Scientist: How does an antibody grip a helical surface where greasy side chains lie between acidic loops? That is the problem on this target, a Sphingomonas protein of the "sensors of blue light using FAD" family.

Target sequence: MLRRIIYISKSRMGPDPSGIAAIVSSSISRNAKTDVTGMLWADGHHFAQVLEGDPSAVEQTMGRIRTDLRHADIEVLFDRQVSSRQFGQWSMRRAADDEESARGSAFIIGFALNIPTAPAQRLYQIVLASDEQGK

Starting antibody Fv: VH: EVQLVESGGDLVKPGGSLKLSCAASRFDVEDFIMSWVRQTPDKRLEWVATIRADSDKGYYPDSVKGRFTISRDNAKNTLYLQMSSLRSEDTAMYYCARQNIVYLKYWGQGTSVTVSS VL: DVVMTQTPLSLPVSLGDQASISCRSSQSLLESNGINLLHWYLQKPGQSPKVLMYKASNRASGVSDRFSGSGSGTDFTLKISRVEAEDLGVYFCSQTDEYTMTFGAGTKLELK

In silico complex, binder last:
């Protein structure tokens, strides 16, 4: 029994890439202990994240995320039971323009484009911009 | 290494039908946005179909809408383009391509379709 | 329908020249997040097209830093600082939106 959550949020960290690297590193450590997997997109102003795993482990992870002062205005776009992982390869991976991220980004693009809401359009825009950060 | 190999191009008469195939290697077609793009004899590139990772719905320009159908068989890891009511202006080299976010990162070698009396 | 107009259609050069190719779109390609959905492809003789630049100014993997892309909105430019023999071929600009894509007519970069 797996749960998947997809959310977006507004970053309070600005465009500093070193802070995002620290988020990813700490997420890898915590998620490995609880078999939570996922991917992170960041455009310098917003985050988008997918979390997958055991429902209670995902809920515990979301509890920490909701109280994290490094972002605000969390909007959940998907929160359901799923039969399999789409992001099972990583405890957390920051998406980039590389082959390892391409499948996850394609999934999120398809998801976002099928939902005619403002949060889904924002998710799409975050994914479009996620490979611009180190430039 | 990602590979795309098109096949099924042929000489057909106007009004005829043809089904193109694109065999994918090193990735699953169900996971990606896949497109068909054709190159006409004057060397212009024209998009003809896209299928997205999250559904089997195809998207088409008006020039082929209603005549062409994109589909895939995930068990065979193969993308298809079913073409019907073919016209002379459909004569082209047909490429299969995998989209990476917003651009076509991987292209096959193409398969040639000629529509002529 | 977005129309992509490239100039010139033919660009004769000598090796070592600087080259500049223009692409104009009939609609702005600038998204609300500041990204331009304009891409460049190179088709070398006898080959399939291959992505060269994406989102106006980003070089694809393995592309020489002799290539640079610029522009925003409706006007875009691809520059080659020093043309080499491997750069010869046809350059296409392209736009992609959520549902469609269109291509310019191409610019053939060829030796004088």
């Amino acid at each position: 029994m797996l749960r998947r959550i997809i959310y977006i949020s507004k970053s309070r960290m600005g465009p500093d890439p070193s802070g995002i690297a620290a988020i990813v590193s700490s997420s890898i450590s915590r998620n490995a202990k609880t078999d939570v997997t996922g991917m992170l997109w960041a455009d310098g102003h917003h985050f988008a994240q997918v979390l997958e795993g055991d429902p209670s482990a995902v809920e515990q992870t979301m509890g920490r995320i909701r109280t994290d002062l490094r972002h605000a205005d969390i909007e959940v776009l998907f929160d359901r039971q799923v039969s399999s992982r789409q992001f099972g390869q990583w405890s957390m991976r920051r998406a980039a323009d590389d082959e390892e991220s391409a499948r996850g980004s394609a999934f999120i693009i398809g998801f976002a484009l099928n939902i005619p809401t403002a949060p889904a359009q924002r998710l799409y825009q975050i994914v479009l911009a996620s490979d611009e950060q180190g430039k | 290494e990602v590979q795309l190999v098109e096949s099924g191009g042929d000489l057909v008469k106007p009004g005829g039908s043809l089904k193109l195939s694109c065999a994918a290697s090193r990735f699953d077609v169900e996971d990606f946005i896949m497109s068909w793009v054709r190159q006409t004899p004057d060397k212009r590139l024209e998009w003809v179909a896209t299928i997205r990772a999250d559904s089997d719905k195809g998207y088409y320009p008006d020039s082929v809408k209603g005549r062409f159908t994109i589909s895939r068989d995930n068990a065979k890891n193969t993308l298809y383009l079913q073409m019907s009511s073919l016209r002379s202006e459909d004569t082209a080299m047909y490429y299969c391509a995998r989209q990476n976010i917003v651009y076509l990162k991987y292209w096959g070698q193409g398969t040639s379709v000629t529509v002529s009396s | 329908d977005v129309v992509m107009t490239q100039t010139p259609l033919s660009l004769p050069v000598s090796l070592g020249d600087q080259a500049s190719i223009s692409c104009r779109s009939s609609q702005s390609l600038l998204e609300s997040n500041g990204i331009n959905l304009l891409h460049w492809y190179l088709q070398k003789p006898g080959q399939s097209p291959k992505v060269l630049m994406y989102k106006a100014s980003n070089r694809a993997s393995g592309v020489s830093d002799r290539f640079s892309g610029s522009g925003s909105g409706t006007d875009f430019t691809l520059k080659i600082s020093r043309v080499e023999a491997e750069d010869l071929g046809v350059y296409f600009c392209s736009q992609t939106d959520e549902y469609t894509m269109t291509f310019g007519a191409g610019t053939k970069l060829e030796l004088k």

Colleague: It has to cover nonpolar surface while accommodating the charges alongside. We'll call the antibody's heavy and light variable domains HC and LC, numbering sequentially along each chain, and compare each mutant with the parent, the best design so far. Every structure and binding outcome here is computed, and none is measured.

Scientist: Would the HC Arg98→Asn mutant be a stronger or a weaker candidate for binding?

Colleague: Much weaker, the prediction says. Arg98, in CDR-H3, forms a salt bridge with target Glu99, and the mutant has no reliably modelled pose. Asparagine is short and neutral, so the likely cause is losing the reach and charge for that pairing. Arg98 stays.

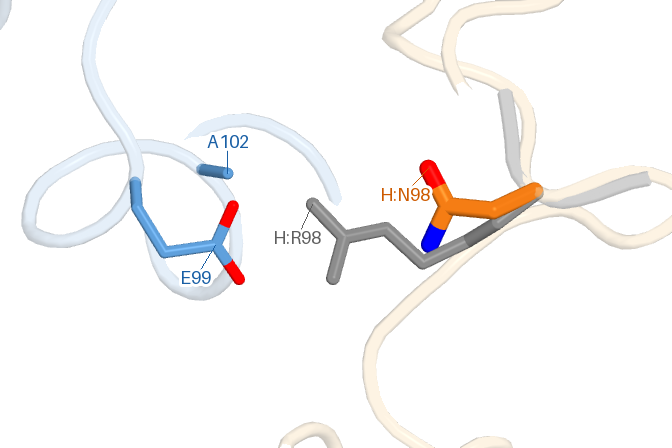
HC Arg98→Asn laid onto the parent's pose near target Glu99 and Ala102, with the old side chain gray, the new one orange and target residues blue. These views use one predicted model apiece and draw its polar contacts as dashes; the text counts only contacts that most of the models share.

Scientist: Does LC Glu31→Gln favour binding or disfavour it?

Colleague: Favours it, as modelled. Either side chain at this CDR-L1 position hydrogen-bonds to target Gln125, so the amide keeps the interaction while shedding a negative charge, which may suit an acidic site. Elsewhere, HC Arg52 gains a hydrogen bond to the backbone of target Gly110, and HC Ala53 settles against target Ala106. This becomes the parent.

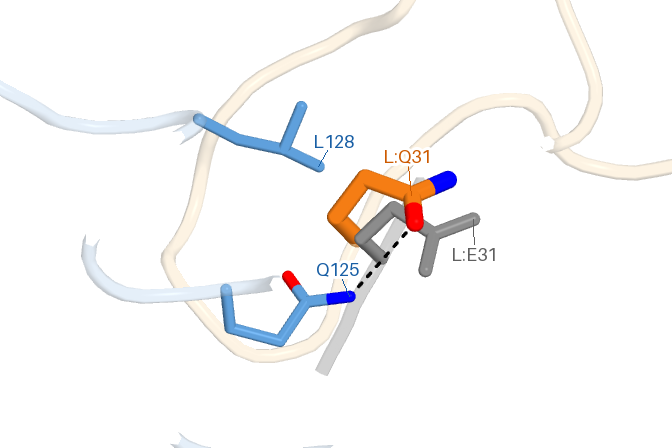
LC Glu31→Gln with target Gln125 and Leu128.

Scientist: How is binding affected by HC Phe32→Ile, LC Asn33→Glu and LC Ile35→Val together?

Colleague: Negatively, in the prediction. Ile32 still touches target Arg103 but loses the ring's contact with Ala102. Glu33 gives up asparagine's hydrogen bonds to the side chain and backbone of target Gln125, while Val35 keeps target Ala129 and adds Leu128. The pose shifts, and HC Arg98 and Tyr106 lose their polar links to target Glu99. No single mutation can be blamed, and none is kept.

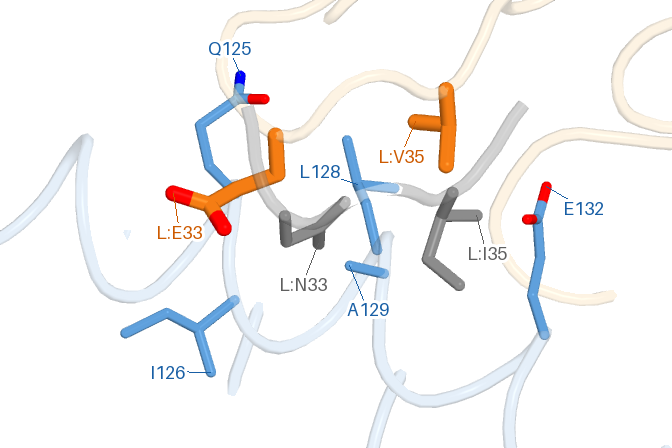
LC Asn33→Glu and Ile35→Val with target Gln125, Leu128 and Ala129.

Scientist: Relative to the parent, is a mutant with HC Phe32→Ser, Ala53→Val and Tyr106→Ser a tighter or a looser binder?

Colleague: It is predicted to be far looser, with no dependable pose. In the parent, Phe32 rests on target Ala102 and Arg103, Ala53 on target Ala106, and Tyr106 lies against target Glu99 and hydrogen-bonds to it. The serines remove aromatic surface and valine may crowd a close fit, but their effects can't be separated. The parent stands.

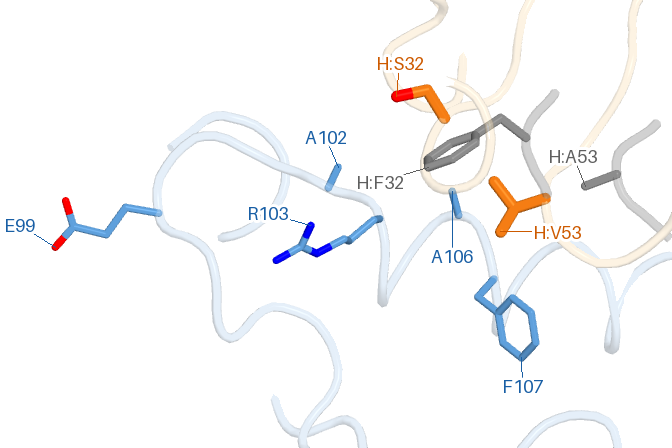
HC Ala53→Val and Phe32→Ser with target Ala102, Arg103 and Ala106.

Scientist: Does HC Ile33→Lys leave affinity intact?

Colleague: No, predicted affinity drops. Ile33, in CDR-H1, only grazes target Ala106 and Ile109, and lysine finds no lasting partner. The HC Arg52 bond to the target Gly110 backbone and the HC Ala53 contact also disappear. A charge beside this nonpolar patch probably disturbs its neighbours, so isoleucine remains.

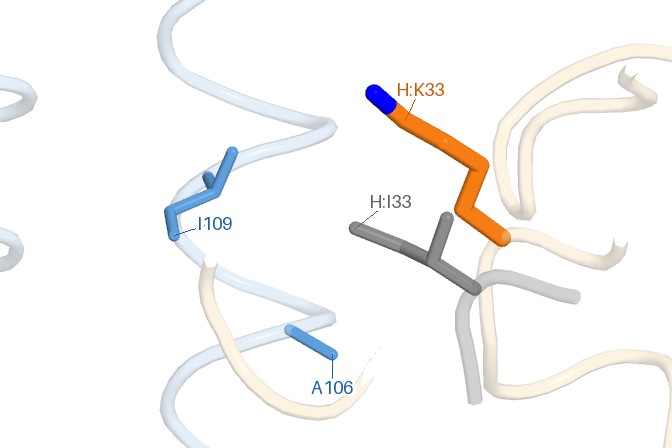
HC Ile33→Lys with target Ala106 and Ile109.

Scientist: Is LC Ile35→Leu likely to strengthen binding?

Colleague: No, it is probably neutral by the prediction. Isoleucine contacts target Ala129, and leucine extends to Leu128 and Glu132 as well. This CDR-L1 position seems to accept either shape, and touching more residues brings no evident gain. The parent is unchanged.

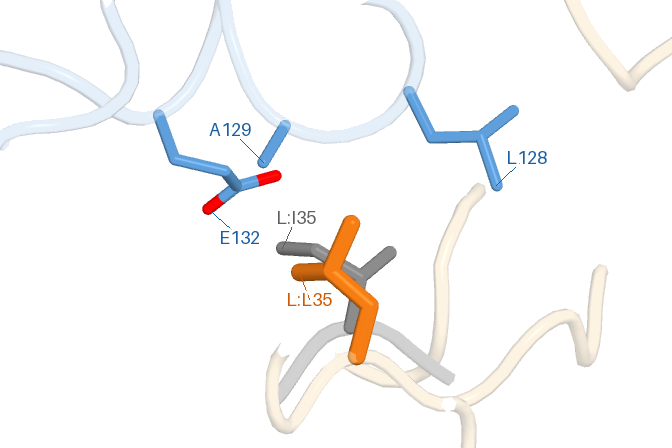
LC Ile35→Leu with target Leu128, Ala129 and Glu132.

Scientist: Would combining HC Ile33→Leu, HC Ile101→Gln and LC Tyr99→Leu make a stronger or a weaker candidate?

Colleague: Weaker, the modelling suggests. Leu33 brushes only target Ile109. Ile101 lies against target Ser105, Ile109 and Leu128, of which glutamine retains just Ile109. LC Leu99 touches target Leu113 as tyrosine does, and LC Lys55 loses its salt bridge to target Glu132. Thinner nonpolar packing is a plausible cause, though no mutation is isolated. We keep the parent.

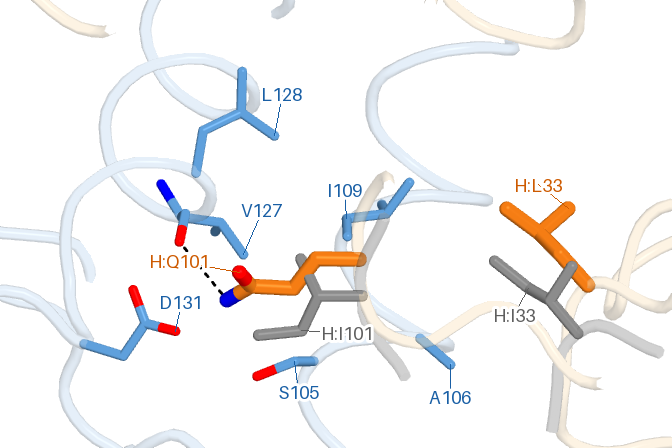
HC Ile101→Gln and Ile33→Leu with target Ser105, Ala106, Ile109 and Leu128.

Scientist: Does HC Asp54→Glu favour binding or disfavour it?

Colleague: Neither, the prediction suggests. In CDR-H2, aspartate sits against target Phe107 and Gly110, while the longer glutamate keeps only Phe107. HC Arg52 loses its hydrogen bonds to target Gly110 and Asn114 but comes to rest on Leu113, which may compensate. Asp54 is retained.

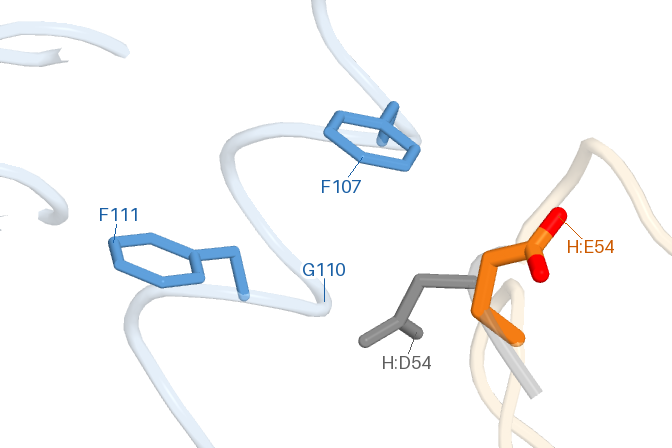
HC Asp54→Glu with target Phe107, Gly110 and Phe111.

Scientist: How is binding affected by HC Asn100→His?

Colleague: Positively, as computed. Both residues hydrogen-bond from CDR-H3 to target Asp97, so the contacts don't explain the gain. The ring may present its donor better or fill the space more fully. His100 joins the parent.

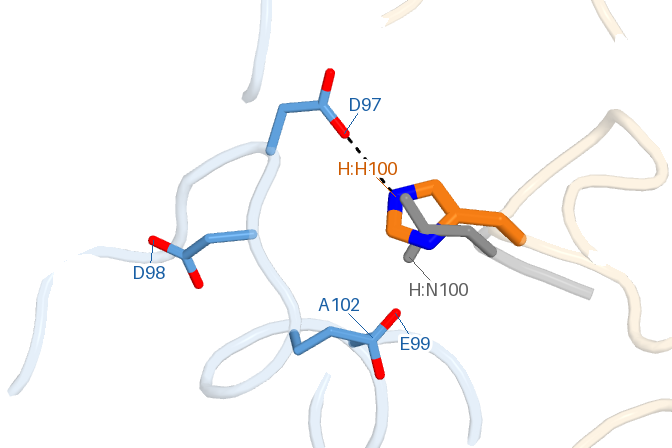
HC Asn100→His with target Asp97, Asp98, Glu99 and Ala102.

Scientist: Is the LC Tyr99→Phe mutant a tighter or a looser binder than the parent?

Colleague: Tighter, according to the prediction. Tyrosine in CDR-L3 contacts target Leu113, whereas phenylalanine covers Ile109 and Gly110 too. Without the hydroxyl, the ring can presumably settle further onto this nonpolar helix face, where glycine leaves room. HC Ile33 now presses against target Ala106 and Ile109, and HC His100 against target Ala102. Phe99 is carried forward.

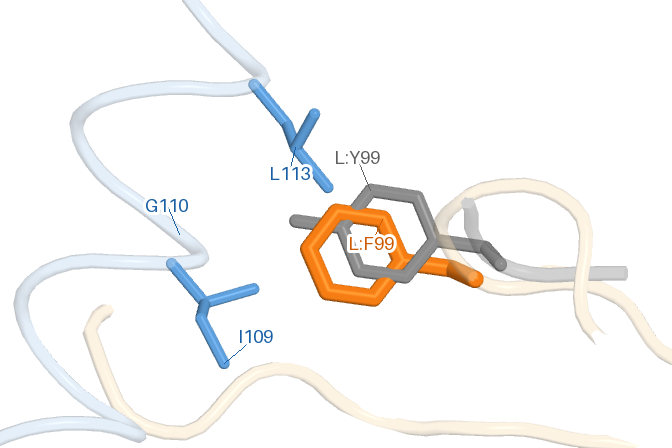
LC Tyr99→Phe with target Ile109, Gly110 and Leu113.

Scientist: Does HC Ile101→Val leave affinity intact?

Colleague: Yes, predicted affinity is about the same. Isoleucine leans on target Leu128, while the smaller valine merely skims Ala102 and Ile109. That extra carbon seems to contribute little, and the parent stays as it is.

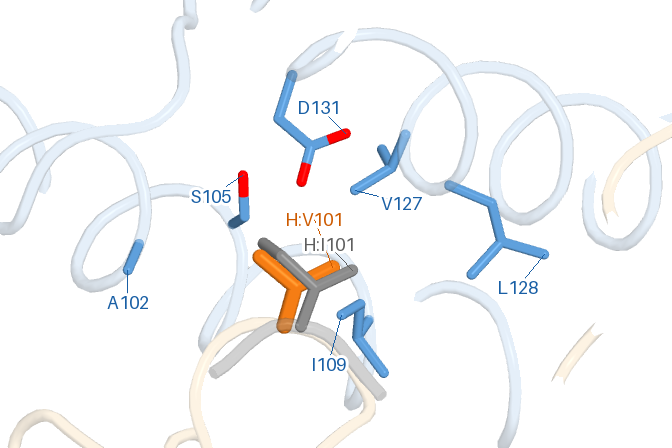
HC Ile101→Val with target Ala102, Ile109 and Leu128.

Scientist: Is HC Ile101→Val likely to strengthen binding when joined by LC Ile35→Leu and LC Met101→Arg?

Colleague: Yes, the combination is predicted to. Val101 trades the packing against target Leu128 for light contact with Ile109, Val127, Leu128 and Asp131. Leu35 keeps target Leu128 and Ala129 and adds Glu132. The backbones of LC Ser32 and Asn33 gain hydrogen bonds to target Gln125.

Neither methionine nor arginine at LC 101 makes a persistent target contact. Added positive charge might help near an acidic site, and the other mutations are neutral singly, but arginine is never tried alone, so the credit belongs to the set. All three enter the parent.

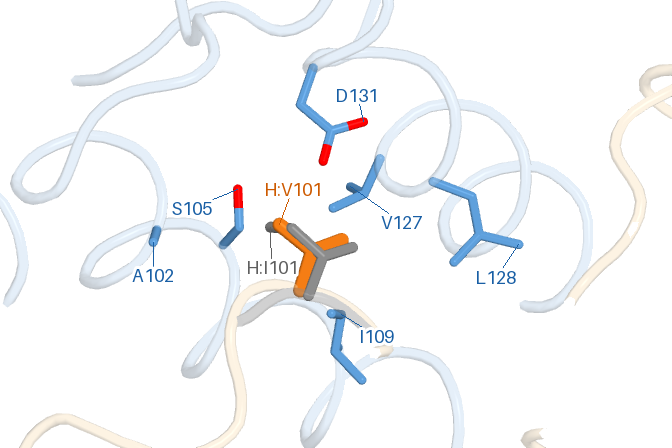
HC Ile101→Val with target Ile109, Val127, Leu128 and Asp131.

Scientist: Would HC Val101→Asp give a stronger or a weaker candidate?

Colleague: A far weaker one in the prediction, which yields no trustworthy pose. Valine's contacts are faint, but its surroundings are target Ile109, Val127, Leu128 and Asp131. A carboxylate there would probably lose water among greasy side chains while facing another negative charge. Val101 stays.

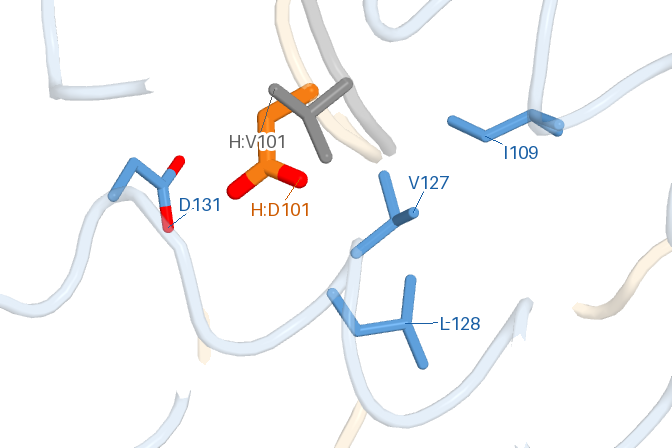
HC Val101→Asp laid onto the parent's pose, with target Ile109, Val127, Leu128 and Asp131.

Scientist: Does HC His100→Gln favour binding or disfavour it?

Colleague: Disfavours it, as modelled. Glutamine keeps the hydrogen bond to target Asp97 and the contact with Ala102, and even bonds to the Asp98 backbone. HC Tyr103 gains a bond to target Asp97, while HC Asp54 loses one to the target Phe111 backbone. That hardly explains the drop, but histidine outperforms both amides here, hinting that the ring itself matters. It remains.

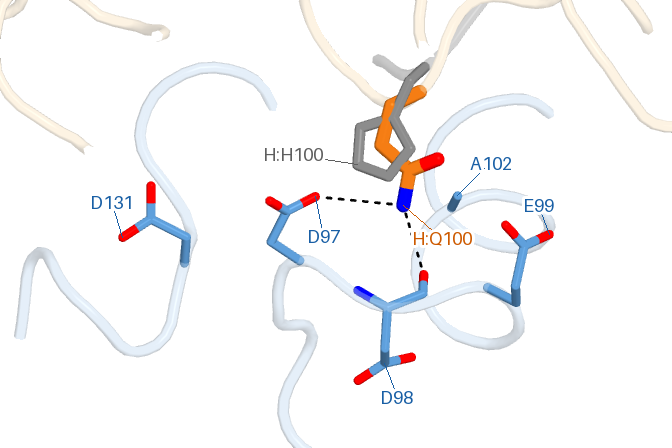
HC His100→Gln with target Asp97, Asp98 and Ala102.

Scientist: How is binding affected by LC Asn58→Asp?

Colleague: Very negatively, in the prediction. Asparagine in CDR-L2 hydrogen-bonds to target Glu132. Aspartate has nearly the same shape but no donor, and it puts a negative charge close to target Asp131, so repulsion is the likely culprit. Further off, HC Ile33 loses its packing and HC Arg52 its bond to the target Gly110 backbone, while LC Glu98 gains contacts with target Gln121 and Tyr124. Asn58 is kept.

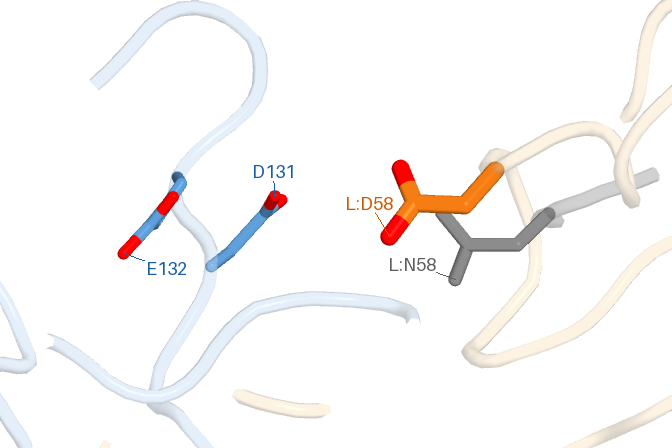
LC Asn58→Asp with target Asp131 and Glu132.

Scientist: Which design comes out best overall?

Colleague: The one carrying HC Asn100→His and Ile101→Val with LC Glu31→Gln, Ile35→Leu, Tyr99→Phe and Met101→Arg. It is predicted to bind far better than the start, with a confidently modelled interface.

Its sequence: VH: EVQLVESGGDLVKPGGSLKLSCAASRFDVEDFIMSWVRQTPDKRLEWVATIRADSDKGYYPDSVKGRFTISRDNAKNTLYLQMSSLRSEDTAMYYCARQHVVYLKYWGQGTSVTVSS VL: DVVMTQTPLSLPVSLGDQASISCRSSQSLLQSNGLNLLHWYLQKPGQSPKVLMYKASNRASGVSDRFSGSGSGTDFTLKISRVEAEDLGVYFCSQTDEFTRTFGAGTKLELK

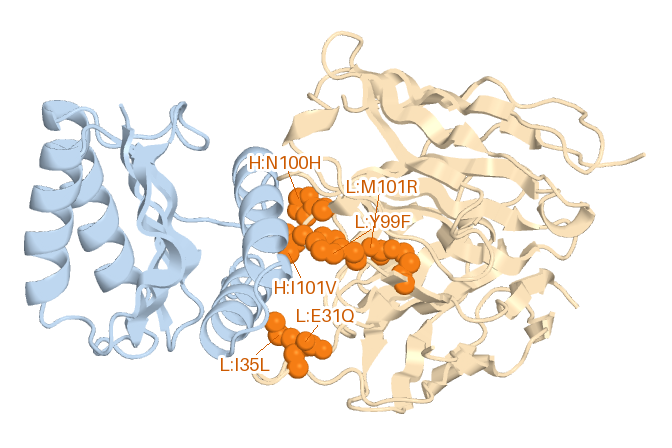
The whole final complex, with the target pale blue, the binder pale orange and side chains that differ from the start as orange spheres.

Scientist: So what does this target want from a binder?

Colleague: The predictions favour positive charges and hydrogen-bond donors at its acidic edges. HC Arg98, Lys105 and Tyr106 meet target Glu99, while HC His100 and LC Tyr54 meet target Asp97. LC Lys55 pairs with target Asp131 and Glu132, and LC Asn58 bonds to the latter.

Between those edges they favour nonpolar side chains: LC Phe99 over target Ile109, Gly110 and Leu113, HC Phe32 and Ile33 along the same helix, isoleucine or valine at HC 101, and isoleucine or leucine at LC 35. The neutral amides LC Gln31 and Asn33 hold target Gln125.

They argue against replacing HC Arg98 with a short neutral residue, putting lysine at HC 33, or placing aspartate at HC 101 or LC 58. Even a position that scarcely touches the target can be costly when it carries an unsuitable charge.